# Reshaping a nanobody against a PIN domain protein

Our target was a ribonuclease PIN domain-containing protein from Methanobacteriaceae.

Target sequence: MQNRVYVLDASAIIGGFYSKKTMNFTTSDVTSEIKDLKSKIMLQSAIEDGHIEIQDPDSEGVEKLGKVLRESGDILRLSDVDKNIIALAVTLKNKGFNPTLVTDDYSMQNVLKIIGMPYRSVLTEGIKEIVGWVKICKGCKKKYPPEYKFDECEICGTRVIRKRVKKNR

Starting nanobody: QVQLVESGGGLVQPGGSLRLSCVASGFTFSVIRTNWFRQAPGKEREFVAGVNYLFDTTYYADSVKGRFTVSRDDAKNTVYLQMNSLKPEDTGVYYCKREGLLPSDSLWGQGTQVTVSS

Predicted structure:
Amino acid sequence: MQNRVYVLDASAIIGGFYSKKTMNFTTSDVTSEIKDLKSKIMLQSAIEDGHIEIQDPDSEGVEKLGKVLRESGDILRLSDVDKNIIALAVTLKNKGFNPTLVTDDYSMQNVLKIIGMPYRSVLTEGIKEIVGWVKICKGCKKKYPPEYKFDECEICGTRVIRKRVKKNR
Amino acid sequence: QVQLVESGGGLVQPGGSLRLSCVASGFTFSVIRTNWFRQAPGKEREFVAGVNYLFDTTYYADSVKGRFTVSRDDAKNTVYLQMNSLKPEDTGVYYCKREGLLPSDSLWGQGTQVTVSS
């Protein structure tokens, strides 16, 4: 469907999940929960590259979700951060996006199933892109096979580097 | 008392229209969704259409998409099912079900008969 987006909780970010084809959103308080240095560097890089956007839920999303949870919140055992990331998904849905919340948290998945919010696990097999490598001249852009043995382009002499390419299939 | 009551069923010719109402009274749980189901004689109850209150979205079984429309009037605590271009295979008892966040937050109505016959 058009306007598909991902909403990432802390487990998704720690697991290294984000899409390069679809916008990824997370909340400011989820980013504050990321303590692991590797995950912080990945997150910062993804934000700088425009793949992840930090956006907090609007008041309507918070109110709608809060109304539902006030009667059942203790039974569902959701943290304030968890409630906030779900509220962002509701906010995006109300704005015309089609969000899928990415999380490995079982309690979160159970709530998402009950309320009817699309969700998925952070499974590397389910989000893995098949990636190949070529070598490319930085100057003239001539492409070489991965087994090309030299550091320099045979045409212009400029440095040849490895470059990741997306394989179709 | 908590009640969920369907109305608006009846006998109609193929191609005709009916509007069903599902009225709730005495509700004590916040509703996430209201779904319409139908059951023909000798068949299992099947999903028809519904609304999710959290997302303000409606959704439909393939067999009714484009012909049926769900709407709601929150002031009257009512959900409607507008049924257009009715076919004999739409015949059955139509039920609404309201669901909240917990498994115990579930309520069925008693049903209303829809008969499509020439």

Residues are numbered sequentially along each chain, with no antibody numbering scheme. All structures and binding outcomes here were computed, and none was checked by experiment.

The site was mostly helical. On the target, one stretch ran from K64 to S72 and into a loop bearing I75 and L76, while V90, K93 and the segment from K113 to M117 lay alongside. The nanobody met this surface with S30, I32 and R33 in CDR1, N52, L54, F55 and D56 in CDR2, and L101 and L102 in CDR3. Each step mutated the best design so far and was compared with it.

## Step 1: S30I

We begin in CDR1 with S30I. The binder's serine had hydrogen-bonded to target E71 through both side chain and backbone. The variant was predicted to engage the target about as strongly as the starting design, which we kept. Isoleucine gave up those bonds and rested on target V68, so a nonpolar contact may have made up for the polar ones.

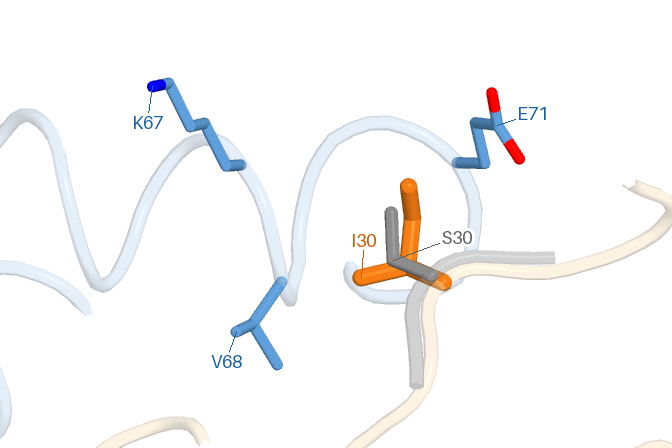
S30I near target K67, V68 and E71, with the old binder laid onto the new pose, the old side chain gray, the new one orange and target residues blue. Dashes in these pictures mark polar contacts in a single prediction; only those that persist from model to model count as bonds in the text.

## Step 2: L101V

In CDR3, L101V shortened a leucine that lay against target V68, L69, S72, L76 and I114. The mutation appeared to compromise predicted binding and was dropped. No reliable pose emerged. Perhaps valine could not span that broad patch as the binder then sat.

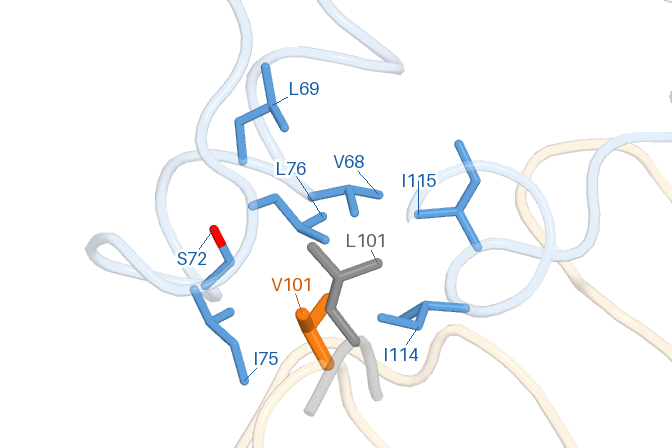
L101V among target V68, L69, S72, I75, L76, I114 and I115.

## Step 3: G100N and L101R

The same leucine now became arginine, while binder G100, which only grazed target I114, became asparagine. Predicted affinity fell sharply, and the starting design stayed. The variant could not be placed with confidence. A charge on a mostly nonpolar patch could be costly, as could losing glycine's flexibility, but this pair cannot separate the two.

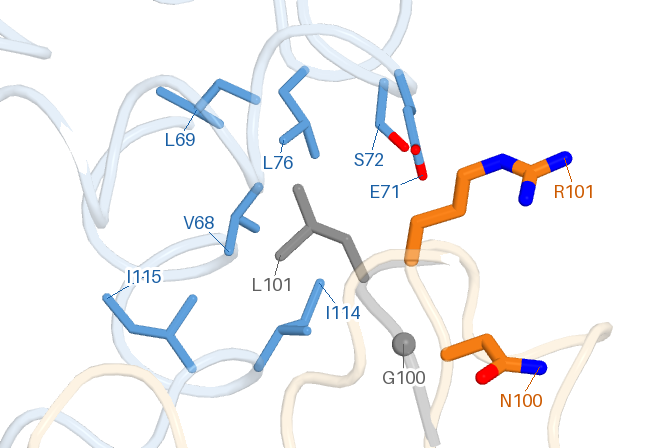
G100N and L101R laid onto the earlier pose, near target V68, L69, S72, L76 and I114.

## Step 4: S30R and L54V

S30R replaced the serine bonded to target E71, and L54V shortened a CDR2 leucine nestled among target K64, L65, V90 and I115. Next to the best design so far, this variant was predicted to bind about equally well, and it was set aside.

Arginine lay on target V68 and hydrogen-bonded to S72. Valine touched target V68, V90 and I115 but not K64 or L65, and binder L102 lost target I75. Gains and losses may have cancelled.

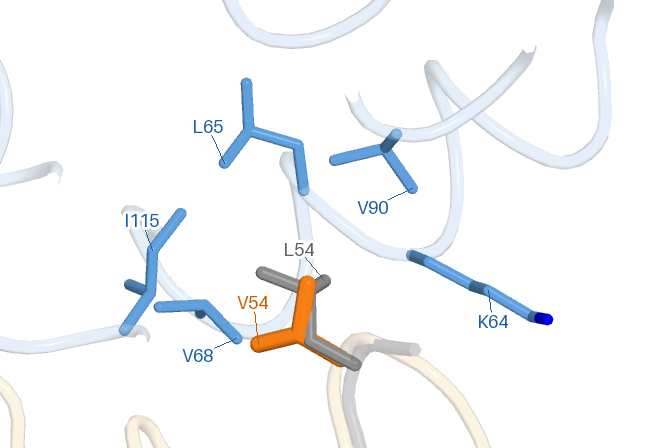
L54V among target K64, L65, V68, V90 and I115.

## Step 5: L54F

L54F put an aromatic ring in place of that leucine, amid target K64, L65, V90 and I115. With this mutation the complex was predicted to form more readily, and it became the best design so far.

Phenylalanine kept all four neighbours, added target V68 and made a backbone hydrogen bond to K64. The ring probably filled this hydrophobic pocket more completely, with the aliphatic stem of the lysine as one wall. The gain came even though binder D56 lost its salt bridge to target K64.

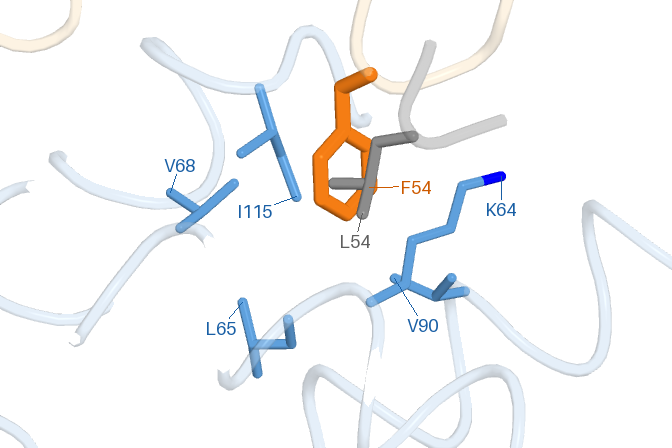
L54F surrounded by target K64, L65, V68, V90 and I115.

## Step 6: L101N

With F54 in place, binder L101 touched only target V68 and E71, and here it became asparagine. The L101N variant was expected to engage the target about as strongly as the best design so far, so leucine stayed. Asparagine kept the V68 contact and hydrogen-bonded to E71. The position now seemed to lie nearer the rim, where a small polar group could be accommodated.

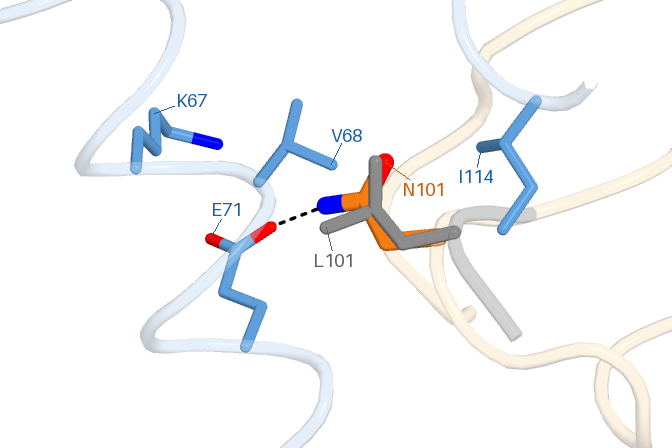
L101N near target K67, V68, E71 and I114, with the old binder laid onto the new pose.

## Step 7: F55P

F55P removed the neighbouring CDR2 ring, which rested on target K93, I115, G116 and M117. This appeared to compromise predicted binding severely, and it was discarded. There was no dependable pose to inspect. Proline offers much less nonpolar surface and constrains the backbone, so it may have both uncovered that patch and distorted the loop.

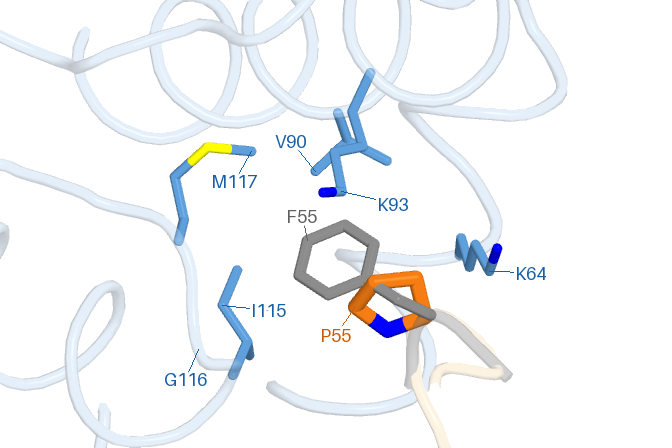
F55P laid onto the earlier pose, beside target V90, K93, I115, G116 and M117.

## Step 8: R33L

Binder R33 had hydrogen-bonded to the backbone of target I114, and R33L made it nonpolar. Predicted affinity was essentially retained, and we stayed with arginine. Leucine merely brushed I114, which suggests that the hydrogen bond was dispensable in this design.

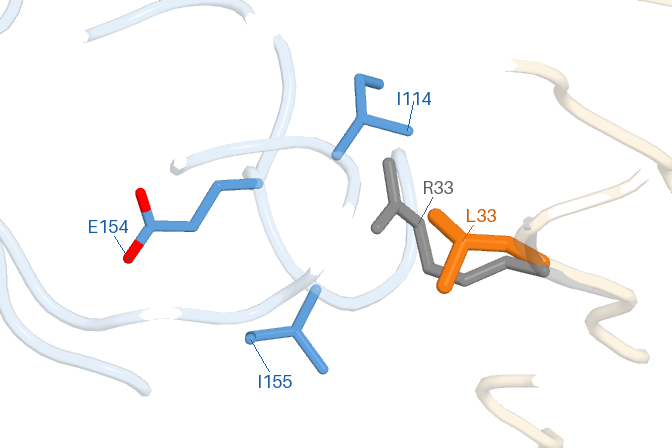
R33L near target I114, E154 and I155, with the old binder laid onto the new pose.

## Step 9: S30H

S30H returned to the binder's serine, still hydrogen-bonded to target E71. Beside the best design so far, the variant was predicted to bind about equally well and was not kept.

Histidine preserved a bond to E71 and leaned on both it and target V68. Elsewhere, binder R33 and N35 bonded to the backbone of target E154 and I155, respectively, and binder F37 met target C156. Why these extra contacts brought no benefit is unclear.

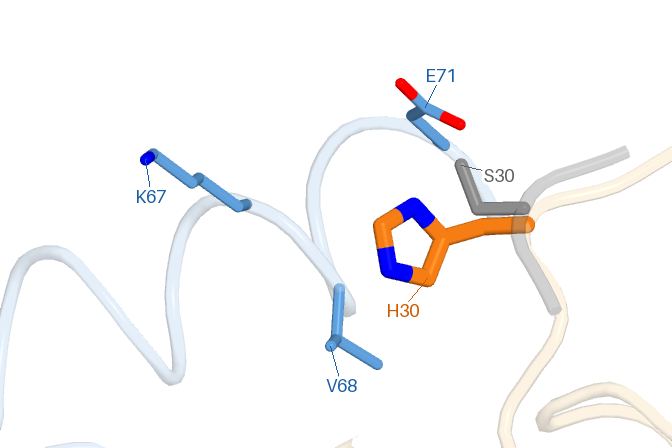
S30H near target K67, V68 and E71, with the old binder laid onto the new pose.

## Step 10: F54D and L101V

F54D put an acid where the ring sat among target K64, L65, V68, V90 and I115, while L101V trimmed the leucine touching target V68 and E71. The complex was predicted to form far less readily, and the pair was dropped. No convincing pose was found. Burying a carboxylate would be costly, even near a lysine, but this step alone could not assign the loss.

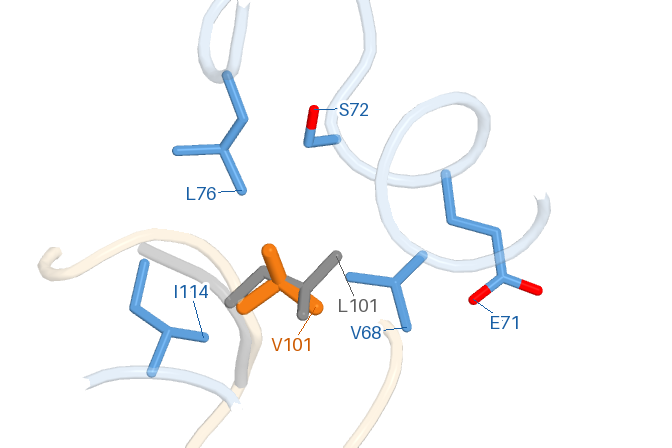
L101V laid onto the earlier pose, near target V68, E71, S72, L76 and I114.

## Step 11: F54R

F54R brought a positive charge to the pocket that the ring had occupied between target K64 and I115. The variant was predicted to engage the target far less strongly than the best design so far, so F54 remained. Its pose was uncertain. Arginine would have to shed water among nonpolar side chains, next to the like charge of target K64.

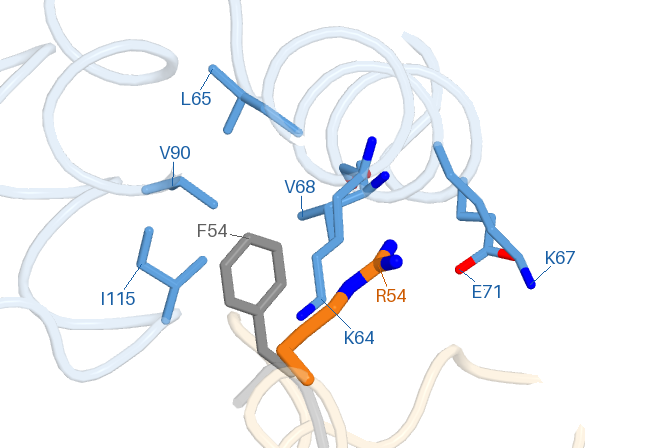
F54R laid onto the earlier pose, among target K64, L65, V68, V90 and I115.

## Step 12: R33S and F55Y

R33S removed the arginine bonded to target I114, and F55Y added a hydroxyl to the ring lying on target K93, I115, G116 and M117. Together they appeared to compromise predicted binding heavily, and neither was kept.

Again no trustworthy pose emerged. Since R33L had been tolerated, we might suspect a crowded or buried hydroxyl at 55. Serine is not leucine, however, and neither mutation was tested alone.

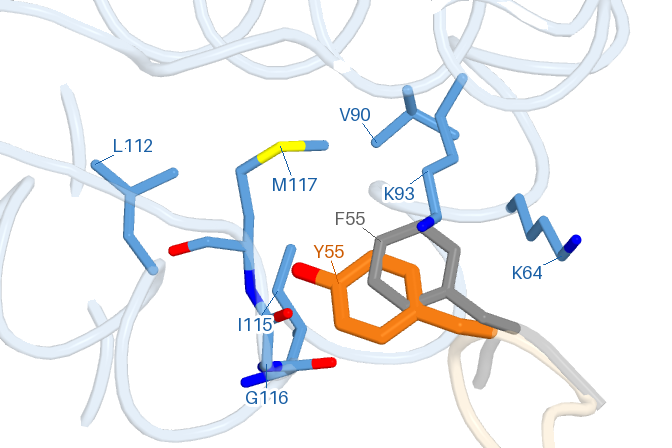
F55Y laid onto the earlier pose, near target V90, K93, L112, I115, G116 and M117.

## Step 13: F54W

F54W enlarged the binder's ring within the pocket of target K64, L65, V68, V90 and I115. Predicted affinity dropped steeply, and phenylalanine stayed. The variant found no settled placement. Tryptophan is also aromatic and largely hydrophobic, so the likeliest explanation is that its double ring did not fit.

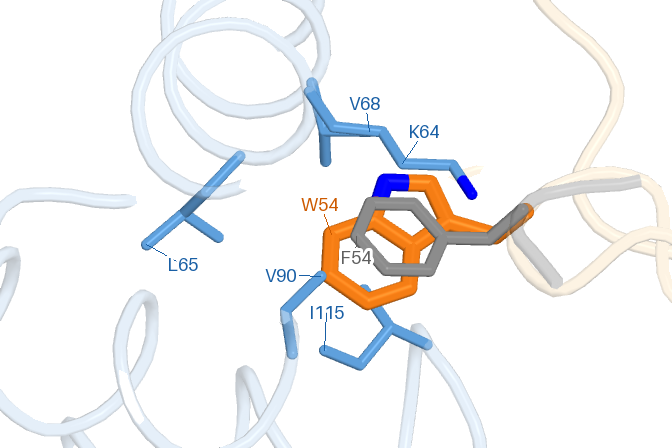
F54W laid onto the earlier pose, among target K64, L65, V68, V90 and I115.

## Step 14: F54K

F54K exchanged the ring in that same pocket for a slender, flexible lysine. Next to the best design so far, the variant was predicted to bind far worse and was rejected. It too lacked a credible pose. As with arginine, a buried charge near target K64 was a plausible cause.

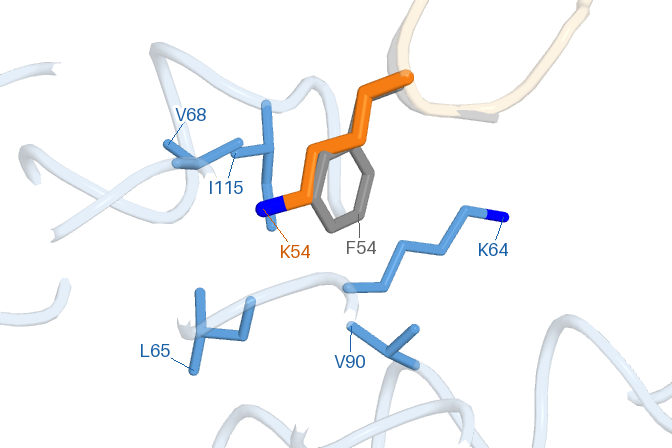
F54K laid onto the earlier pose, among target K64, L65, V68, V90 and I115.

## Step 15: R33Q and F54Y

R33Q replaced the arginine bonded to target I114, and F54Y gave the pocket's ring a hydroxyl. With both mutations, the complex was expected to form much less readily, and we kept neither.

Glutamine only grazed target I155. Tyrosine hydrogen-bonded to the backbone of target K64 and L65 and still lay against K64, V68 and I115, but no longer against L65 or V90. The hydroxyl may have cost the ring its snug fit, though R33Q could share the blame.

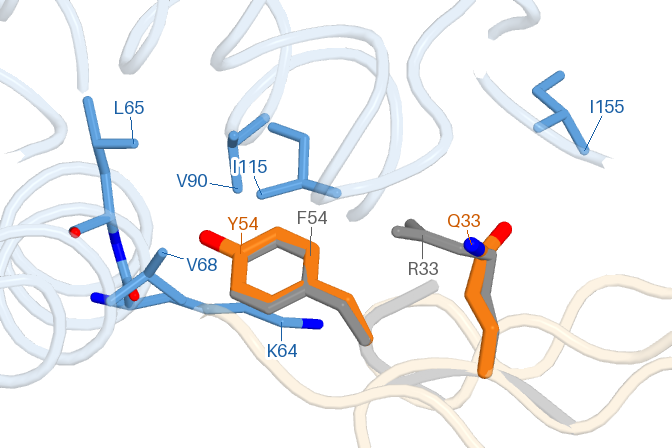
R33Q and F54Y near target K64, L65, V68, V90, I115 and I155, with the old binder laid onto the new pose.

## Step 16: L101V

L101V now came alone on the F54 background, where the leucine touched target V68 and E71. The variant was predicted to engage the target more strongly, and it became the best design so far.

Valine rested on target V68 and S72. The mutation that had hurt in step 2 helped here, perhaps because F54 had shifted how CDR3 sat, so that a compact side chain fitted better. This also pointed to F54D as the source of the loss in step 10.

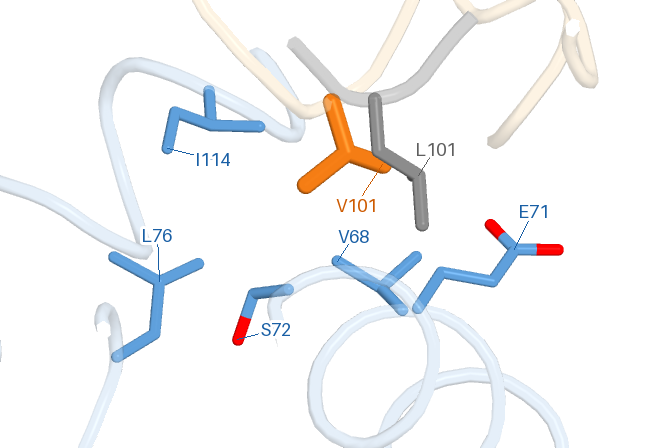
L101V near target V68, E71, S72, L76 and I114.

## Step 17: F29S and S30I

F29S replaced a binder residue with no consistent target contact, and S30I replaced the serine bonded to target E71. The pair appeared to boost predicted binding, and both were carried forward.

S29 just brushed target E71, while I30 lay against K67 and E71 and made a backbone hydrogen bond to E71. Binder D105 also came close to that glutamate, a potentially repulsive pairing. Losing the phenylalanine may have let CDR1 settle differently, but S30I had been tried alone only on the starting design, so neither mutation can take the credit.

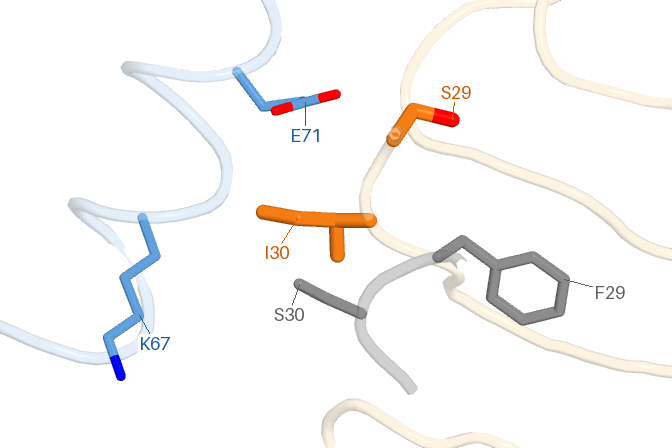
F29S and S30I beside target K67 and E71.

## Step 18: N52F

N52F replaced a CDR2 asparagine that hydrogen-bonded to the backbone of target I115. Predicted affinity was greatly diminished, and asparagine stayed.

The new ring lay on target G116 and I155. Binder R33 switched from the backbone of target I114 to that of E154 and I155, while binder F55 lost target G116 and binder V101 lost target V68. The bulky ring seems to have both removed an anchoring bond and displaced its neighbours.

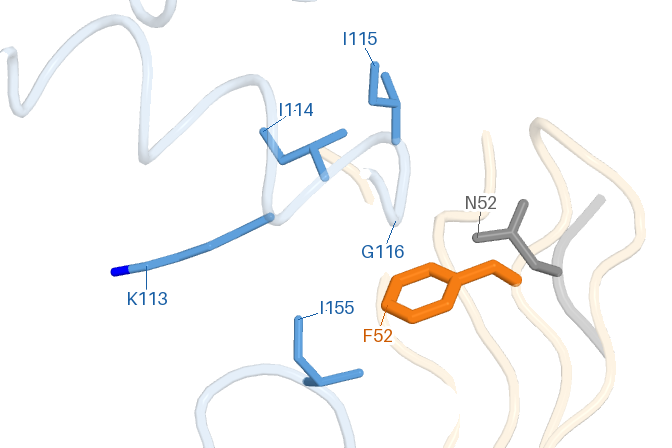
N52F near target K113, I114, I115, G116 and I155.

## The design with F29S, S30I, L54F and L101V

The best design overall came from step 17. It had a confidently modelled interface and was predicted to bind far better than the starting nanobody.

Final sequence: QVQLVESGGGLVQPGGSLRLSCVASGFTSIVIRTNWFRQAPGKEREFVAGVNYFFDTTYYADSVKGRFTVSRDDAKNTVYLQMNSLKPEDTGVYYCKREGVLPSDSLWGQGTQVTVSS

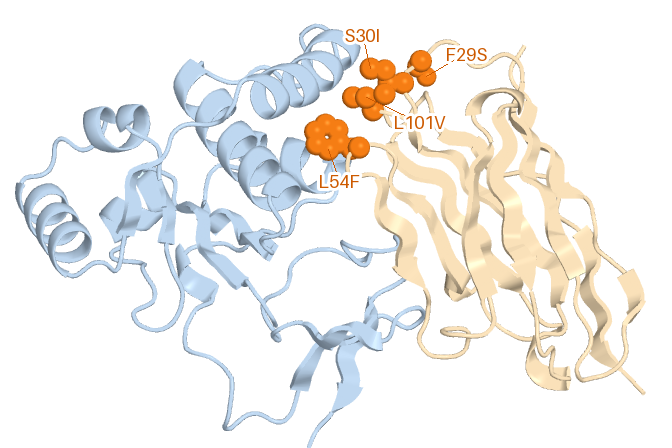
The whole final complex, with the target pale blue, the binder pale orange and the side chains that differ from the start as orange spheres.

So what does this target want? The predictions favor a core built on CDR2. Binder position 54 did best as phenylalanine, filling the pocket of target K64, L65, V68, V90 and I115. Smaller aliphatic residues were workable there, whereas charges and tryptophan were strongly disfavored, as was tyrosine in its one pairing. Beside it, the predictions favor keeping F55 over target V90, K93 and I115 to M117, and keeping the small, polar N52 bonded to the backbone of target I115. Proline at 55 and a bulky ring at 52 are best avoided.

The edges were more forgiving. Binder position 30 accepted varied side chains, with isoleucine alongside S29 favored near target K67 and E71. Binder R33 ended up bonded to the backbone of target K113 and I114, although leucine had been tolerated there. In CDR3, with L102 resting on target S72 and I75, the predictions favor a compact valine at 101 against target V68, E71 and S72, a preference seen only once F54 occupied the pocket.